# A helical minibinder on the loops of a YbhB/YbcL family protein

The surface covered by this binder consisted mostly of loops, with a short stretch of strand, on a YbhB/YbcL family Raf kinase inhibitor-like protein from Hyphomicrobiales. All structures and binding outcomes described here were computed, and nothing was measured.

Target sequence: MTFSLKSSAFGDGGRIPAKYTPDEDDLSPPLEWSDPPVGTKSFALVVEDPDAPSGTFHHWGLYNIMGERTLLPEGIGHGAKTNAKTNAKTSAKTKTERLGKGINDFGEPRYHGPAPPKGHGTHHYHFKLAALDVESLSRAPEMSVADIWKSAEKHMLGQAELIGIYSR

Starting binder, 81 residues: MKTKEEIEKDIREFLEEIIKYERKIEEYLEKIKKYIEEGLSELNLQRILRSLKVIKAYVADYEFSVKMLEKTVKELIKKLQ

Folding the sequences together gives this model.
Amino acid sequence: MTFSLKSSAFGDGGRIPAKYTPDEDDLSPPLEWSDPPVGTKSFALVVEDPDAPSGTFHHWGLYNIMGERTLLPEGIGHGAKTNAKTNAKTSAKTKTERLGKGINDFGEPRYHGPAPPKGHGTHHYHFKLAALDVESLSRAPEMSVADIWKSAEKHMLGQAELIGIYSR
Amino acid sequence: MKTKEEIEKDIREFLEEIIKYERKIEEYLEKIKKYIEEGLSELNLQRILRSLKVIKAYVADYEFSVKMLEKTVKELIKKLQ
């Protein structure tokens, strides 16, 4: 069995729907995964575009995703201040997961979808999920997406990848 | 083979892209100005560096879109001949 990452919104190598880009709502896409390595205690996720004119561009970073998760719902990475707490009244749920949010290369602690320049061709957006042998990574103020991945590499049990494409 | 109308549409769209990138560059320059006004703490110096990285990315996009606009204008000139 192989640690795998997929989306219900697009297939591996498939086009990312405009719903998940600034051309529309810019919501983070739904993600789900299966068969993480034995011993996984947490995950880290980064999204990067190696095809950008300026070089690799980081669109999203999350860390301290609980090892029990098998999915991230659509829109979890959108908006600086949305609370899902309105339904989660118990402190047990909030104390078990404090998602760390990386500062993307747009300078914001959130998902920013594909925005390739018109005419630059097809860009490949790599959704990389690391399975980690620790429950949490050390937090730092305003941690970059690249720093999240560098920190995760020290604890990585395995990695899964999903590639989406987009052009304008 | 693009039609004249398609080329004209591309011209307008590349210009819109250039204007968008110019606005983003200005936005991040204003952020740098504010960080300087707040004081050059270690945190604000890192924020300035991050803002400069964003600016450099938009400058690259800007430069590409200017080249595409120029190419597209030349295509229309040829089509009018």

The target offered two aromatic side chains, F57 on the strand and F106 in a loop that also carried I103 and D105. Its P53 and S54 lay in another loop, and a further one ran from P117 through K118 and G119 to H120. Target E142 and R168 added charges to the site. The binder's first helix met K118, R168 and F106, while its second ran from E142 past the aromatic residues to H120. Each variant was made from, and compared with, the best design so far, called the reference.

## The second helix across the aromatic patch and proline loops

V54A shortened a valine on the binder's second helix that rested against target F106. The modelled interface improved, and this variant became the reference. The alanine only grazed target D105 and no longer packed against F106. Since giving up a contact helped, the valine may have been crowding the loop, although alanine's greater preference for a helix could also have contributed.

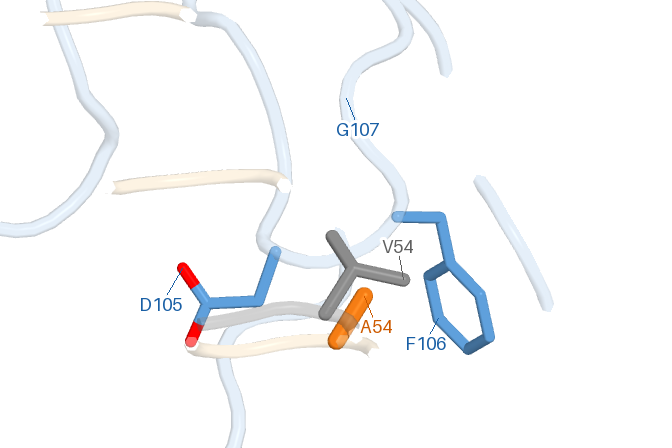
V54A is shown beside target D105, F106 and G107, with the old side chain in gray, the new one in orange and target residues in blue. In every panel, a dashed line is a polar contact in that particular model; the text counts only contacts that most of the models share.

Further along the helix, A60I enlarged an alanine that lay against target P53 and S54. This left the modelled interface essentially unchanged, so the alanine stayed. Isoleucine touched the same residues, which suggested that there was room for its extra carbons but little for them to gain.

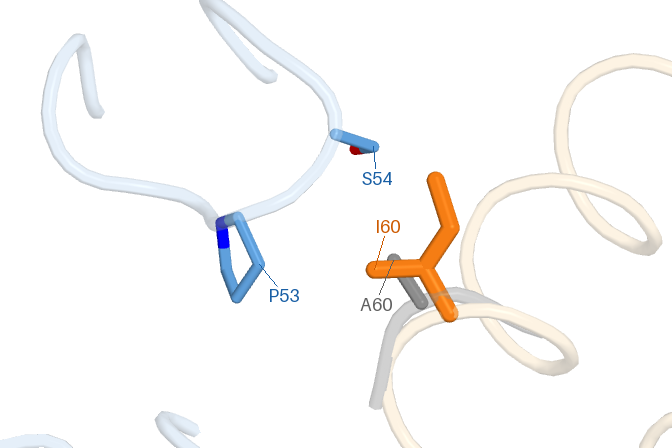
A60I is shown with target P53 and S54.

Binder F64 lay across target P117, G119 and H120, and F64K exchanged its ring for a flexible, charged chain. The modelled interface deteriorated sharply, and the mutation was dropped. The lysine kept contact with H120, with a backbone hydrogen bond as well, but left P117 and G119 uncovered. Binder K53 gained a contact with target F57, yet these additions apparently could not replace a broad nonpolar face against the loop.

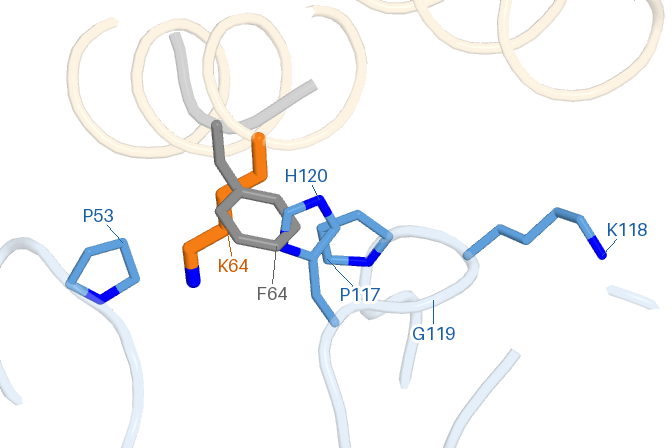
F64K is shown with target P53 and the loop from P117 to H120.

A57L put a longer side chain where the binder's alanine touched target F57. The result was an improved modelled interface, and the leucine joined V54A in the reference. It reached target P53 and F106 as well as F57, while binder Y21 came against target P117 and binder K53 against target F57. Leucine probably filled a hydrophobic space that a methyl group had left largely empty.

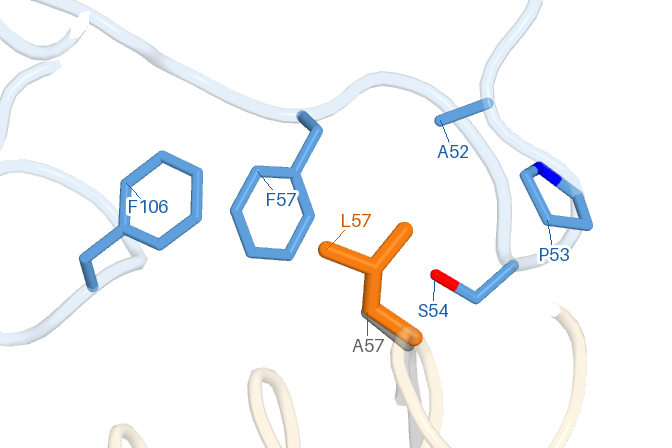
A57L is shown among target A52, P53, S54, F57 and F106.

## The charged flanks and the patch between them

R47E reversed the charge of a second-helix arginine that leaned on target E142 and formed a salt bridge with it. A large deterioration of the modelled interface followed, and the arginine was retained. The glutamate placed its negative charge close to E142, making repulsion the likely cause. Binder R50 gained a hydrogen bond to the E142 backbone, but binder Y21, Y28 and L43 lost their packing against target P117, F106 and E142, respectively, as though the whole binder had shifted.

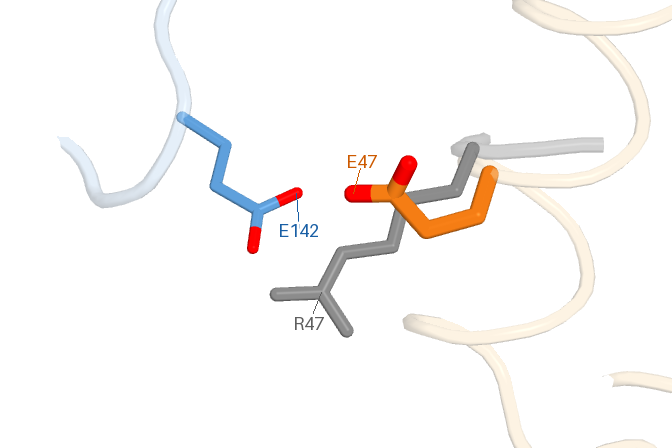
R47E is shown next to target E142.

On the first helix, F14D replaced a phenylalanine that packed against target K118. The modelled interface deteriorated, and the reference stood. Although an aspartate could in principle pair with lysine, this one found no stable partner on the target. Binder D10 lost its salt bridge to K118 and binder E13 its packing there, so the ring may have held the lysine in position for them. Further away, binder R47 lost packing against target E142, while binder R50 picked up target D105.

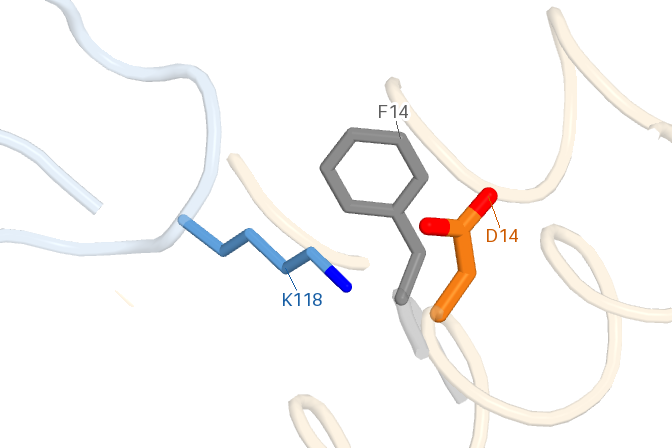
F14D is shown next to target K118.

A54H introduced a ring at the binder alanine that now only brushed target F57 and D105. Here the modelled interface deteriorated severely, so alanine was kept. The variant could not be placed on the target with confidence, leaving no new contacts to interpret. Together with the preference for alanine over valine, the result suggested that this position had very little room.

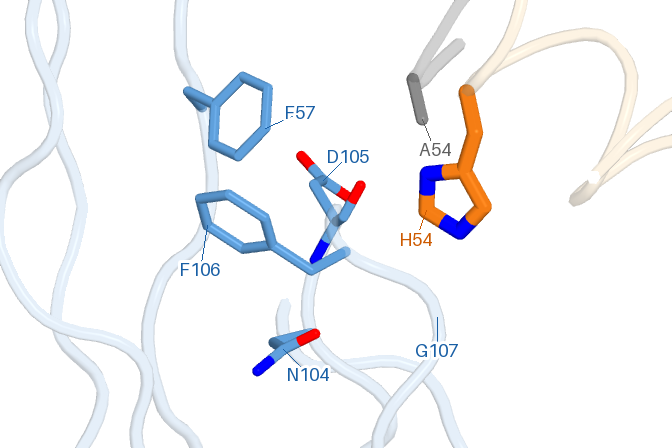
A54H is shown with target F57 and the loop from N104 to G107.

Binder K53 formed a salt bridge with target D105, lay against both D105 and F57, and donated a hydrogen bond to the backbone of target T56. With K53T the modelled interface deteriorated, and the variant was set aside. Threonine preserved only the packing against D105. It presumably lacked both the reach and the charge with which lysine had linked these two segments of the target.

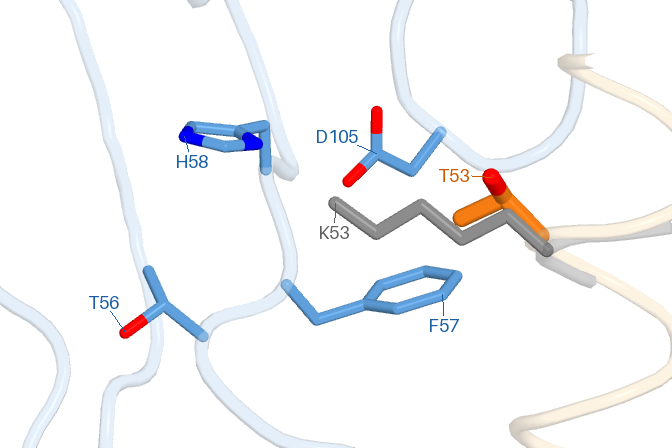
K53T is shown with target T56, F57, H58 and D105.

## The second helix against the P117 loop

D61N turned a binder aspartate that touched target P117 into its neutral amide counterpart. The modelled interface improved, and the mutation was carried forward with V54A and A57L. Asparagine touched the same proline, while binder A60 gained contact with target S54 and binder L57 lost contact with target P53. These small shifts did not explain the gain. Plausibly, a neutral group was less costly than a carboxylate to shield from water against a proline ring.

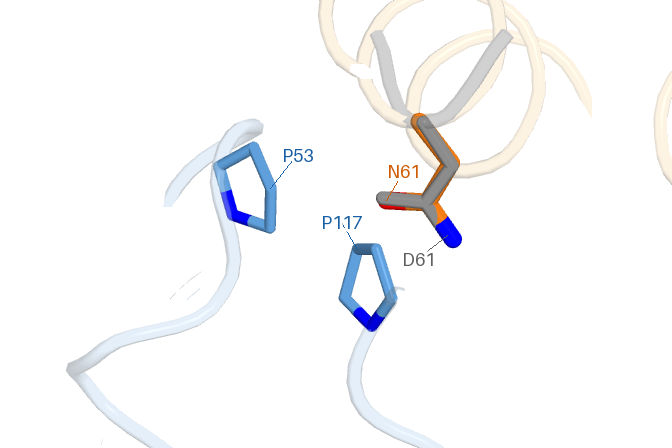
D61N is shown with target P53 and P117.

F64A removed the binder ring that covered target P117, G119 and H120. This caused the modelled interface to deteriorate, and phenylalanine remained. Alanine reached only H120. Both replacements at this position had thus given up P117 and G119, which pointed to coverage of that part of the loop as the ring's contribution.

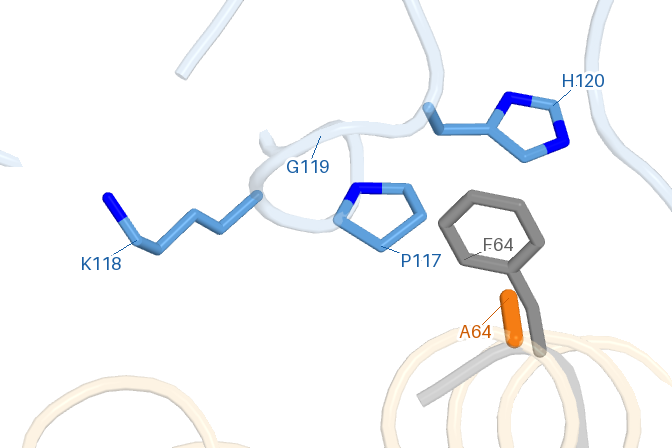
F64A is shown with target P117, K118, G119 and H120.

## Both helices, from E142 across F106 to K118

L43I moved the branch point of a second-helix leucine that sat against target E142. The modelled interface was about the same, and the reference kept its leucine. Isoleucine made the equivalent contact, so the exact shape of this aliphatic side chain seemed to matter little.

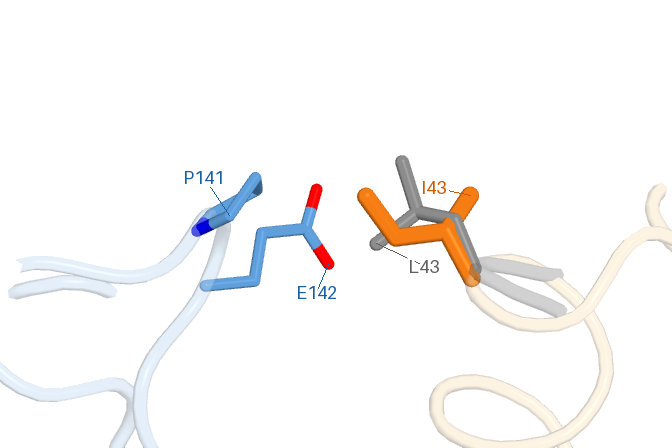
L43I is shown beside target P141 and E142.

L57K placed a charge at the binder leucine that nestled against target F57 and F106. The modelled interface deteriorated, and the lysine was not adopted. It still touched both rings, but binder Y58 lost its contact with F106. The likely penalty was bringing a charged amine into a nonpolar patch, where reaching the same neighbors as leucine was not enough.

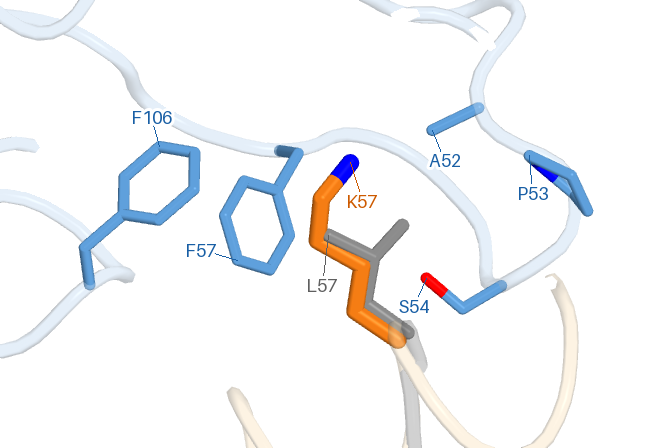
L57K is shown among target A52, P53, S54, F57 and F106.

Back on the first helix, E13D shortened a glutamate that lay along target K118 and paired with its charge. No appreciable change appeared in the modelled interface, and glutamate stayed. Aspartate maintained both the packing and the salt bridge, perhaps because the flexible lysine could accommodate a partner shorter by a methylene group.

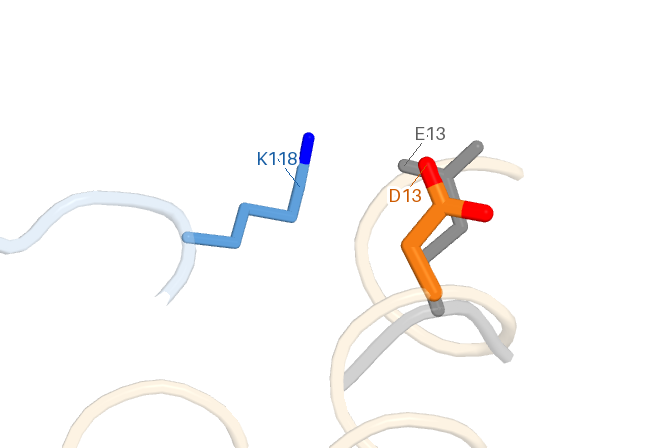
E13D is shown with target K118.

R50A cut back a second-helix arginine that rested on target I103 and made a salt bridge to target E142. The modelled interface deteriorated, leaving the reference as it was. Alanine lost both interactions and only skimmed target D105. Binder K53 also lost its hydrogen bond to target T56 and its contact with target F57, suggesting that the arginine helped to seat the next turn of the helix.

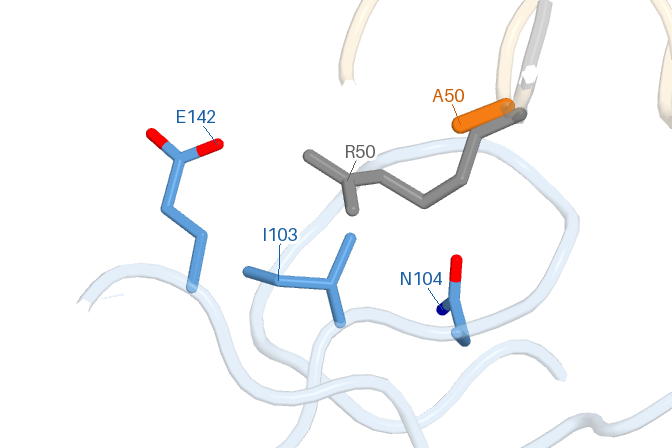
R50A is shown with target I103, N104 and E142.

Binder Y28, on the first helix, both packed against target F106 and hydrogen-bonded to its backbone. Y28W led to a deterioration of the modelled interface and was discarded. Tryptophan kept the packing but not the hydrogen bond. Its ring nitrogen can donate such a bond, but probably could not reach the position occupied by the tyrosine hydroxyl.

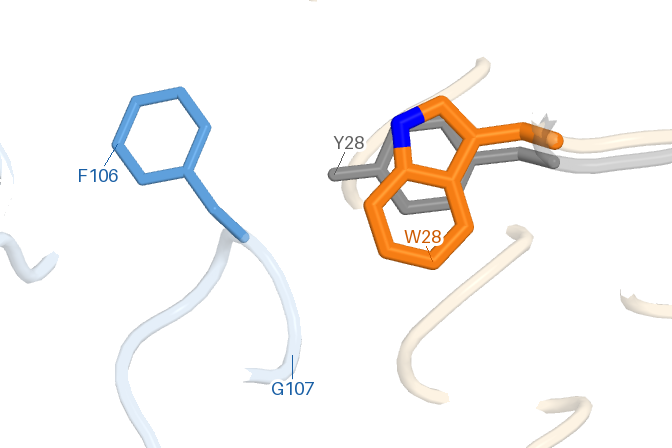
Y28W is shown beside target F106 and G107.

D10L removed the charge from a first-helix aspartate that formed a salt bridge with target K118. The modelled interface held roughly steady, and the mutation was not carried forward. Leucine made only glancing contact with the lysine. The lost bridge may have been dispensable because binder E13, F14 and E17 still engaged K118.

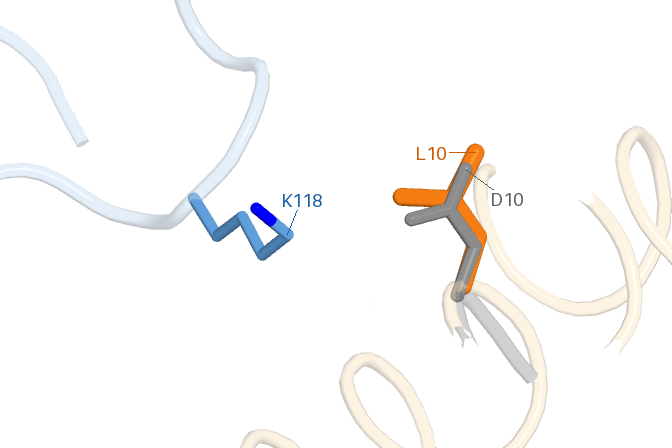
D10L is shown with target K118.

## The interface as a whole

The best design was V54A+A57L+D61N, with all three mutations on one face of the second helix. Its modelled interface was greatly improved over the starting one and was predicted with confidence.

Final binder sequence: MKTKEEIEKDIREFLEEIIKYERKIEEYLEKIKKYIEEGLSELNLQRILRSLKAIKLYVANYEFSVKMLEKTVKELIKKLQ

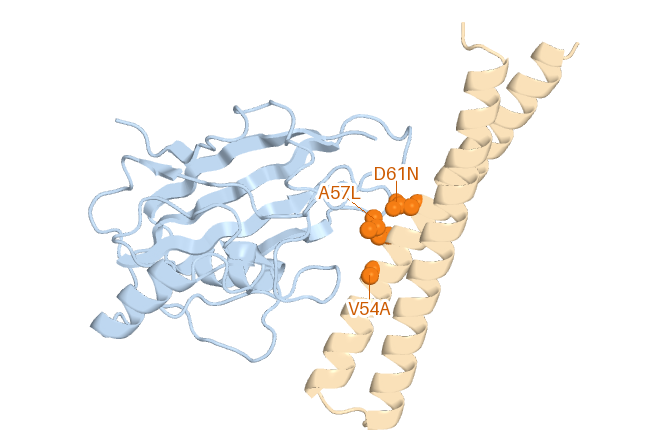
The final complex is shown with the target in pale blue, the binder in pale orange and the side chains of V54A+A57L+D61N as orange spheres.

Along the binder's second helix, the predictions favored a small residue at 54, a hydrophobic one such as leucine at 57 against target F57 and F106, a neutral amide at 61 beside target P117, and an aromatic ring at 64 over target P117, G119 and H120. They also favored long, positive side chains at 47 and 50 for target E142, and at 53 for target D105. On the first helix, they preferred phenylalanine at 14 against target K118 and tyrosine at 28, where it could bond to the backbone of target F106.

Binder positions 10, 13, 43 and 60 each tolerated the one substitution tried. Binder E17 engaged the backbone of target K118 and the charge of target R168, but was never varied, so its importance remained untested. For predicted binding, the things to avoid were bulk at 54, an acid facing target E142 or replacing the ring at 14, a charge against the nonpolar surfaces under 57, 61 and 64, and any shortening that took 50, 53 or 64 out of reach of its partners.